The starting design was a helical minibinder of 75 residues, set against the ribonuclease P/MRP protein subunit POP5 from Caridea.

Target sequence: MVRFKKRYIVLEVELPPKCKKEDRLLYFSLKNKIRQLHGEYGEAAVEKGLRVKYVNEQTNIAIISVARYAFKLVASTLPFVTKISLKTLYVGASFKHSLLFIKKHHEKTLRALRVSESSVDTQKT

Starting binder: MDEDLFEEILEIAQEFAKSGKKPNEEGLEEFVKAFEKVAKKYGIDDEEEFREVVKIAWTIFEFIAALQKLKKKNG

In silico complex, binder last:
Amino acid sequence: MVRFKKRYIVLEVELPPKCKKEDRLLYFSLKNKIRQLHGEYGEAAVEKGLRVKYVNEQTNIAIISVARYAFKLVASTLPFVTKISLKTLYVGASFKHSLLFIKKHHEKTLRALRVSESSVDTQKT
Amino acid sequence: MDEDLFEEILEIAQEFAKSGKKPNEEGLEEFVKAFEKVAKKYGIDDEEEFREVVKIAWTIFEFIAALQKLKKKNG
Repeated sequence: MVRFKKRYIVLEVELPPKCKKEDRLLYFSLKNKIRQLHGEYGEAAVEKGLRVKYVNEQTNIAIISVARYAFKLVASTLPFVTKISLKTLYVGASFKHSLLFIKKHHEKTLRALRVSESSVDTQKT
Repeated sequence: MDEDLFEEILEIAQEFAKSGKKPNEEGLEEFVKAFEKVAKKYGIDDEEEFREVVKIAWTIFEFIAALQKLKKKNG
């Protein structure tokens, strides 16, 4: 009955300039570092469950999913990824809650942006 | 809720920003119509759940649009 359970990691990412196929860059940067730090065992452990669910280069936000049993392995690897800068913002058990976090995070940032420029809301007329 | 659904709503939000849609009342109406098609595809019949999905996607779109506006102003 119980299915394979996942963890979702919301990341702040700094992609290299003029990056194409950002999801592939993130995926392989992480997978390669996992192999470097944890060997073939680590790479096999993430093969089924590690996926890049979302990357937006304009907002610098990404979401990855991992199997629950591989979460600690992946989380321990994140600080050592060097091709792209990664910062963990949120960890959750559901994709929905990760998106709710992103929504709140963006609302906070939008309020901060209002300090220097008229809001998108003031342009509605 | 299906993970594929959430991936699709994020794609719609990004496409709206790329198309130059404005985060205003008219843009919201178009946004909701796009999500009605997605909701039918994935069998979402819970109105509260549908509104929650739309609000998430709309906020992401608003943020992208705000960043685009700042980029034009600084560029």

The binder lay against POP5 with its first and third helices. On the first, E3 and E7 paired with target lysines, while F6 and L10 covered the target's Y54, F95 and L99 between them. On the third, I56, T59, I60 and F63 followed a target helix from L99 to L110.

All structures and effects here came from computational prediction, and none was measured. Each mutant was built from and compared with the reference, the leading design at that point.

## Mutant 1: E15R, T59V, F63R

Versus the starting design, E15R with T59V and F63R was predicted to bind better. Position 15 had no lasting contact in either form. Valine, a nonpolar counterpart of threonine, kept the target's K103 and E107 and added H106. R63 stayed against the target's H106 and T109 but gave up T59 and L110, and the binder's E62 now reached L110. No substitution could be credited alone, and all three entered the reference.

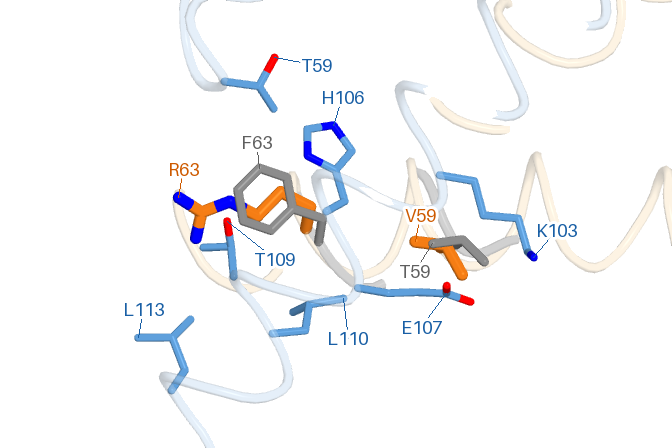
F63R and T59V near the target's K103, H106, T109 and L110, with old side chains gray, new ones orange and target residues blue. The close-ups each come from a single predicted structure, whose polar contacts are dashed; the text follows the consensus of the predictions, so the two can differ.

## Mutant 2: E3D, I56Y

Introducing E3D and I56Y sharply lowered the predicted affinity, and the complex could not be placed reliably. E3 had reached the target's K53 and Y8, and I56 had rested on its L99 and L100. Aspartate may have been too short or tyrosine too bulky, but the two were not separated.

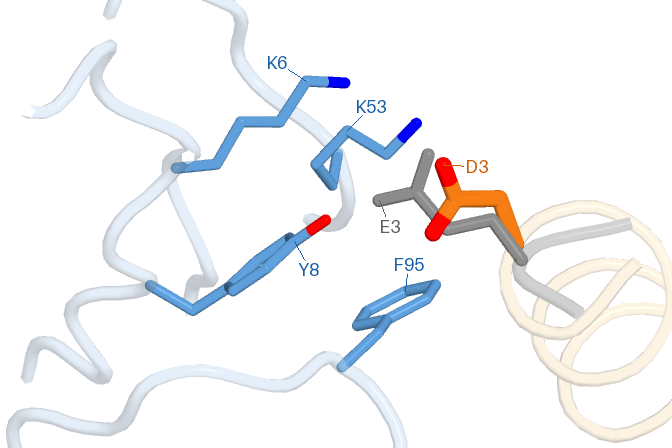
E3D laid onto the earlier design's pose, beside the target's K6, Y8, K53 and F95.

## Mutant 3: I60E, E62P

The next mutant carried I60E and E62P, and was modelled as a looser binder than the reference. Position 60 traded nonpolar contact with the target's I102 for hydrogen bonds to its Y54, T59 and H106. P62 lost the salt bridge to the target's R114, and proline tends to disrupt helices. The binder shifted, and its E3 lost hold of the target's Y8, K53 and F95.

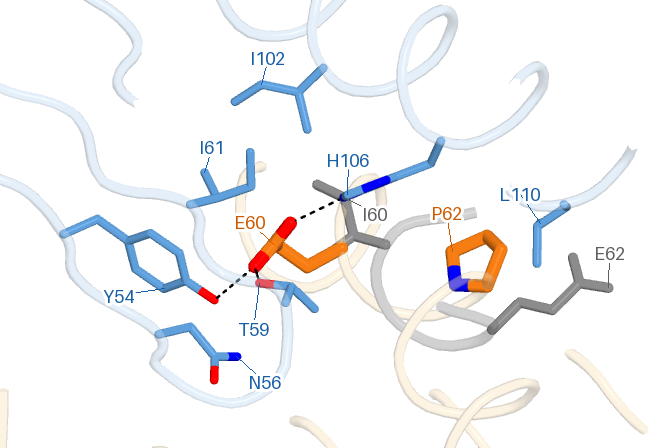
I60E and E62P near the target's Y54, T59, I102, H106 and L110.

## Mutant 4: E7Q

Versus the reference, E7Q was predicted to bind about equally well. Glutamine stayed against the target's F95 but, being uncharged, lost the salt bridge to K53. That charge pair therefore seemed dispensable. The reference was unchanged.

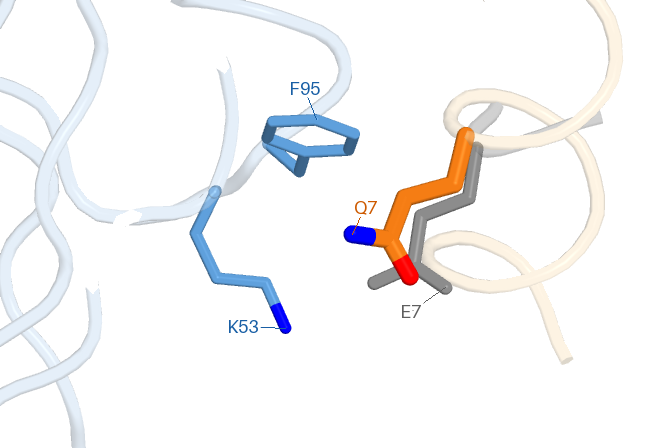
E7Q beside the target's K53 and F95.

## Mutant 5: E7I, K55S

Introducing E7I and K55S raised the predicted affinity. I7 offered a hydrocarbon side chain to the ring of the target's F95. K55 had sat near the target's K103, positive charge against positive charge, whereas serine hydrogen-bonded to it. The binder's Q14 also gained hydrogen bonds to the target's N56 and Q58. Either substitution could have helped, and both were carried forward.

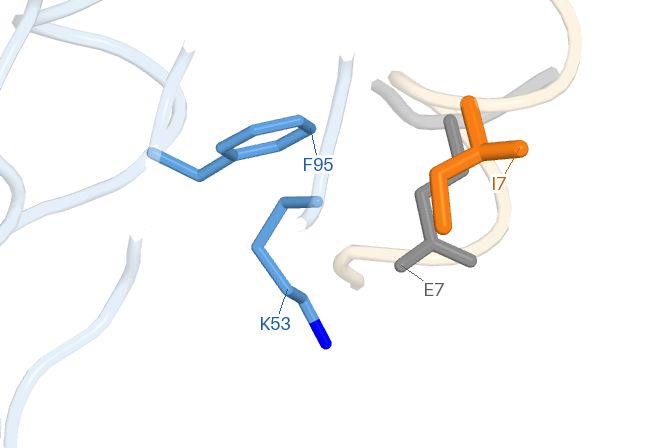
E7I beside the target's K53 and F95.

## Mutant 6: E3Y, I9W

With E3Y and I9W, the binder was modelled as far looser than the reference. Tyrosine retained contact with the target's F95 but lost the hydrogen bond to Y8 and the salt bridge to K53. I9 had only grazed the target's L99, and tryptophan found no stable partner. Both mutants replacing E3 fared very poorly, suggesting that it mattered, although each carried a second substitution.

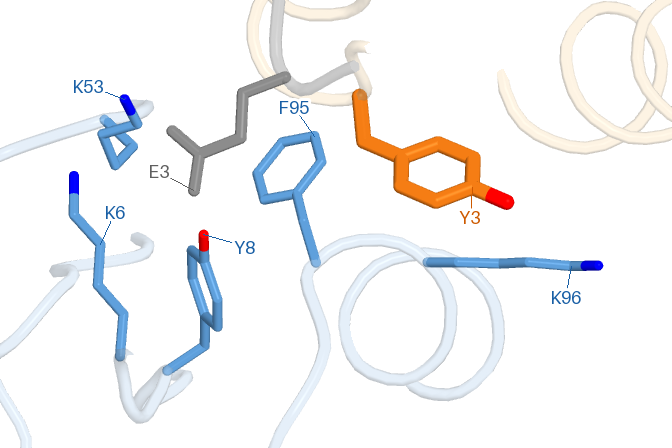
E3Y among the target's K6, Y8, K53, F95 and K96.

## Mutant 7: I7L, I64T

Versus the reference, I7L with I64T was expected to bind about as well. Leucine kept the target's F95 and added K53. I64 had only brushed the target loop around Q58, while threonine leaned on Q58 and hydrogen-bonded to N56. The binder's Q14 lost its bonds to those same residues, perhaps cancelling any gain. Neither substitution was kept.

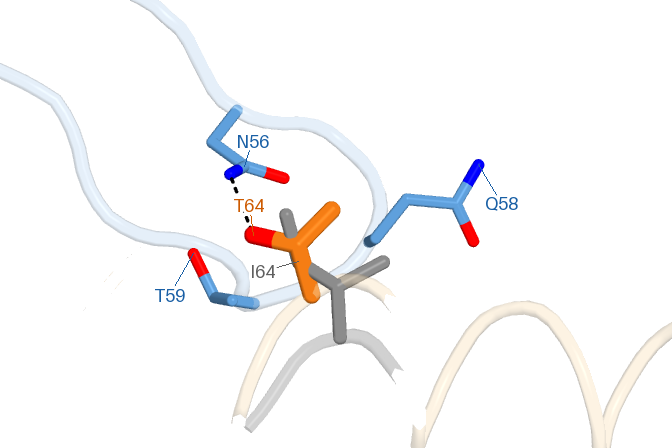
I64T beside the target's N56, Q58 and T59.

## Mutant 8: I9V, I64V

Introducing I9V and I64V lowered the predicted affinity. Each removed a methyl group. V9 lost its faint contact with the target's L99, and V64 settled against Q58. The binder's Q14 again lost its hydrogen bonds to the target's N56 and Q58. Unlike threonine, valine had no hydroxyl to compensate, which may have contributed.

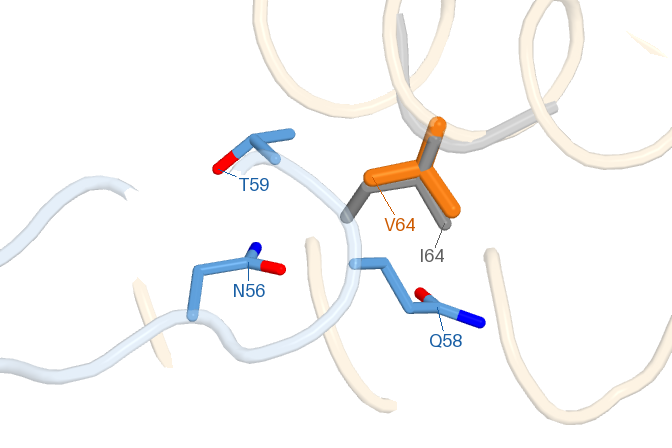
I64V beside the target's N56, Q58 and T59.

## Mutant 9: Q68I

Q68I was evaluated alone and gave a tighter predicted binder than the reference. Both the old and new side chains only skimmed the target's Q58, so direct contact did not explain the gain. The binder's I64 and L67 now rested on Q58, suggesting that this end of the helix sat more snugly. Q68I joined the reference.

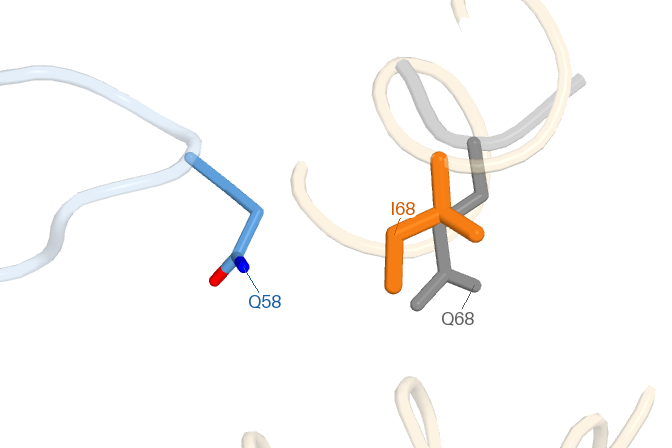
Q68I beside the target's Q58.

## Mutant 10: F6M, E52Y, I68Y

Versus the reference, F6M with E52Y and I68Y was predicted to bind worse. Methionine kept the target's F95 and L99 but lost K96. Y52 lay against that lysine without the salt bridge glutamate had made. Y68 hydrogen-bonded to the target's Q58, but the binder's Q14 lost its bonds to N56 and Q58, and its S55 lost the bond to K103. These polar losses may have outweighed the gains.

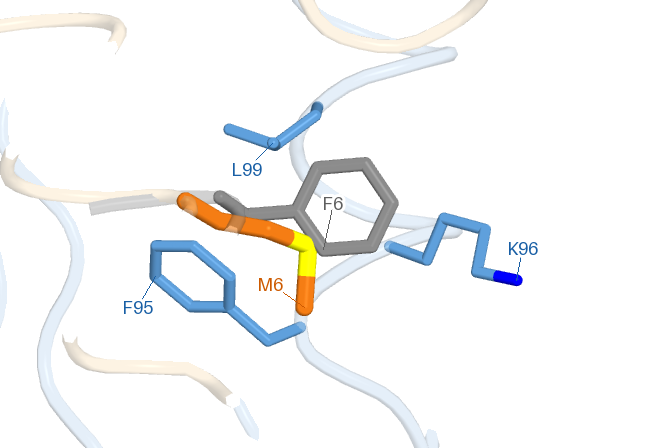
F6M beside the target's F95, K96 and L99.

## Mutant 11: F6M, I60E

Introducing F6M and I60E greatly lowered the predicted affinity. M6 again kept the target's F95 and L99 without K96. E60 left the target's I102 and hydrogen-bonded to Y54, N56 and H106, while the binder's Q14 lost N56 and its V59 lost H106. A carboxylate is costly to remove from water, and its new bonds may not have repaid that cost here.

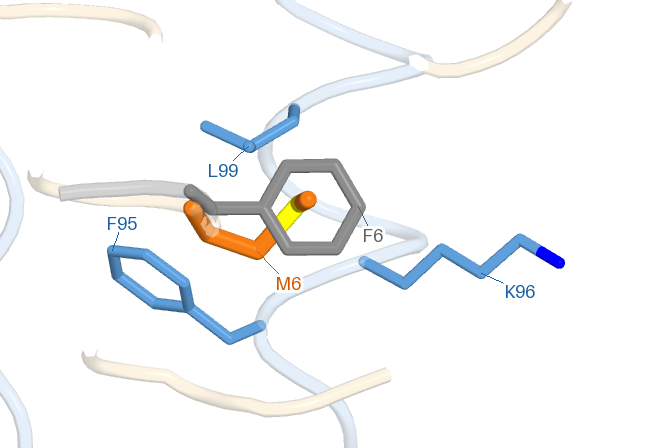
F6M beside the target's F95, K96 and L99.

## Mutant 12: F6M, L67A

Pairing F6M with L67A gave a tighter predicted binder than the reference. This time methionine retained the target's F95, K96 and L99. The smaller A67 kept the target's Q58 and released T59, which the binder's R63 now reached, while its L70 regained the target's L113. Trimming the leucine may have let the helix settle, though L67A was not tested alone. Both substitutions were carried forward.

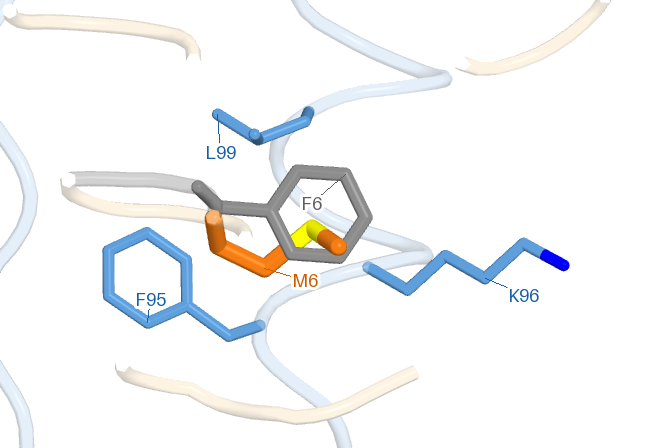
F6M beside the target's F95, K96 and L99.

## Mutant 13: L10M, K71R

Versus the reference, L10M with K71R was predicted to bind worse. Methionine kept the target's Y54, F95 and L99 and extended to its I63. K71 had hardly reached the target, whereas arginine hydrogen-bonded to the backbone of its E57. The binder's I60 lost the target's I102, but the contacts offered no clear explanation.

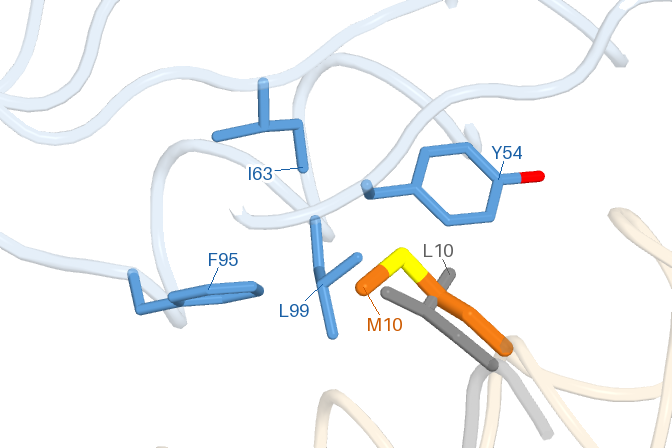
L10M among the target's Y54, I63, F95 and L99.

## Mutant 14: E11Q, Q14N

Introducing E11Q and Q14N lowered the predicted affinity. Position 11 had no lasting target contact before or after, and the shorter N14 preserved the hydrogen bond to the target's N56. Farther away, the binder's E62 lost its salt bridge to the target's R114, so the effect may have been indirect.

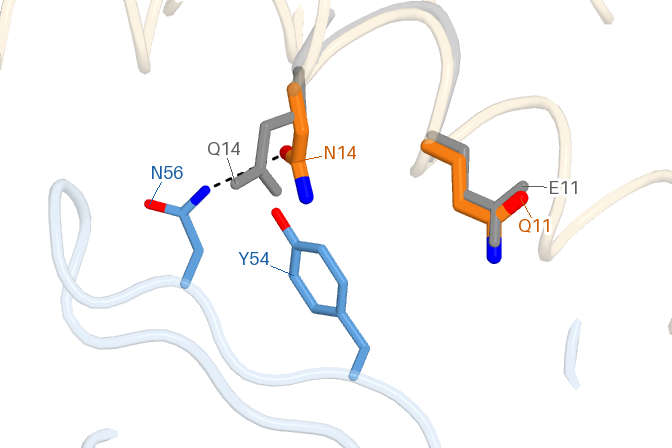
Q14N and E11Q with the target's Y54 and N56.

## Mutant 15: Q14N, A66K

The mutant carrying Q14N and A66K was modelled as about as tight as the reference. N14 again bonded to the target's N56. Alanine had scarcely reached the target's L110 and L113, while lysine lay along both and formed a salt bridge with E117. These additions brought no clear net benefit, and the reference stood.

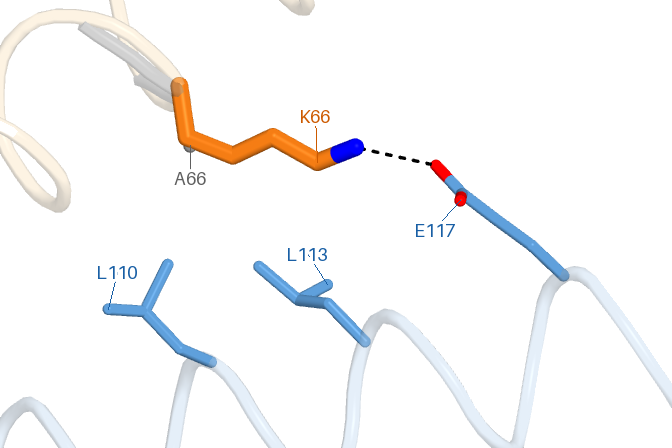
A66K beside the target's L110, L113 and E117.

## Mutant 16: L10M, Q14N, I60E

Versus the reference, L10M with Q14N and I60E was expected to bind about equally well. M10 kept the target's Y54 and L99 but lost F95, and E60 exchanged I102 for hydrogen bonds to Y54 and H106. Unlike in mutant 11, position 14 retained its bond to the target's N56. The cost of E60 thus seemed to depend on its surroundings. None of the three was kept.

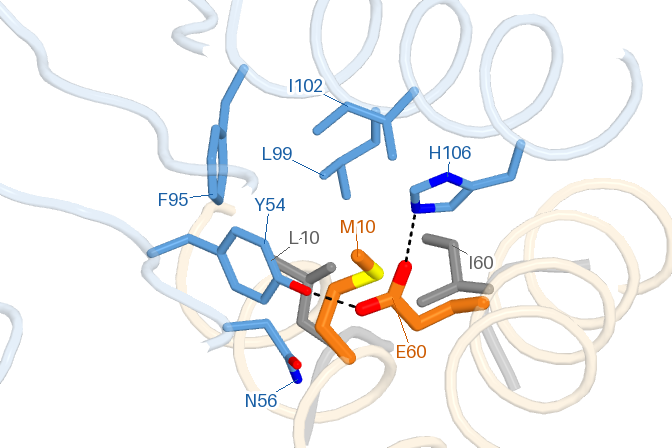
L10M and I60E near the target's Y54, F95, L99, I102 and H106.

## Mutant 17: E52D, V59I, I64Q

Introducing E52D, V59I and I64Q left the predicted affinity about level. The shorter D52 no longer reached the target's K96, and I59 kept K103 but lost H106 and E107. Q64 hydrogen-bonded to the target's N56 and Q58, a natural match between amides that may have offset the losses. The reference was unchanged.

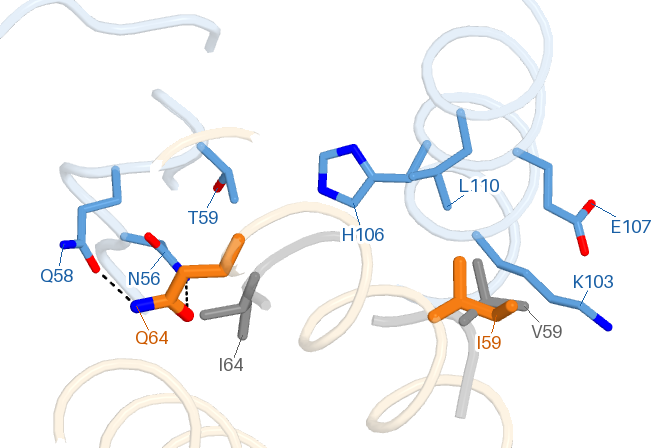
V59I and I64Q near the target's N56, Q58, K103, H106 and E107.

## Mutant 18: Q14N

Q14N on its own gave a binder predicted to be about as tight as the reference, and it was not adopted. The hydrogen bond to the target's N56 faded to a slight touch, so that bond seemed to count for little by itself. This also pointed to E11Q, or the combination, as the source of the decline in mutant 14.

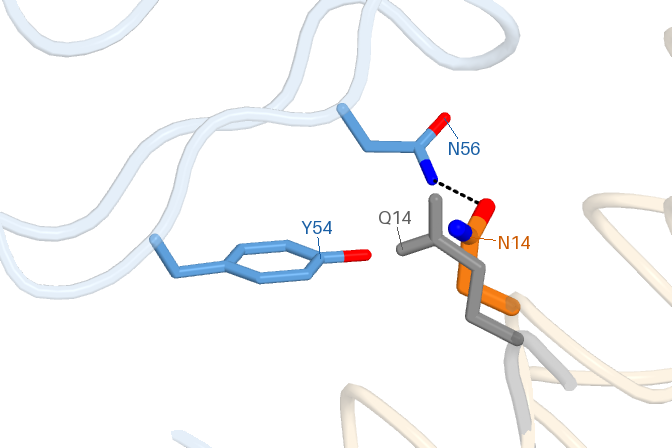
Q14N beside the target's Y54 and N56.

## What POP5 wants from a binder

The best design was mutant 12, which had accumulated F6M, E7I, E15R, K55S, T59V, F63R, L67A and Q68I. It had a confidently modelled interface and was predicted to bind far better than the starting design.

Final binder: MDEDLMIEILEIAQRFAKSGKKPNEEGLEEFVKAFEKVAKKYGIDDEEEFREVVSIAWVIFERIAAAIKLKKKNG

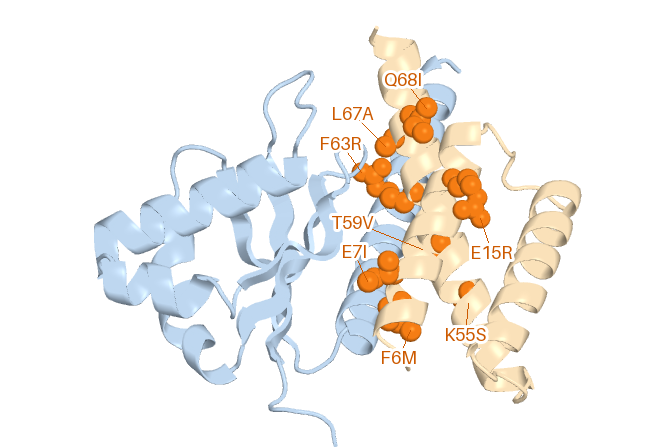
The final complex, with the target pale blue, the binder pale orange and side chains that differ from the start shown as orange spheres.

The predictions favored nonpolar side chains at binder positions 6, 7 and 10, over the target's Y54, F95 and L99, and at 56, 59 and 60, along its helix from L99 to E107. Around these, they favored glutamates at 3, 52 and 62, facing the target's K53, K96 and R114, and a small polar residue at 55 beside its K103. Arginine at 63 suited the target's H106 and T109. Near the target's Q58, they favored isoleucine at 68, the only gain traced to a single substitution, and alanine at 67. Position 14 accepted either amide.

The predictions weighed against replacing E3, tyrosine at 56 and proline at 62, although each was tried only alongside another substitution. Glutamate at 60 was at best tolerated, and extra hydrogen bonds or salt bridges did not by themselves ensure tighter predicted binding.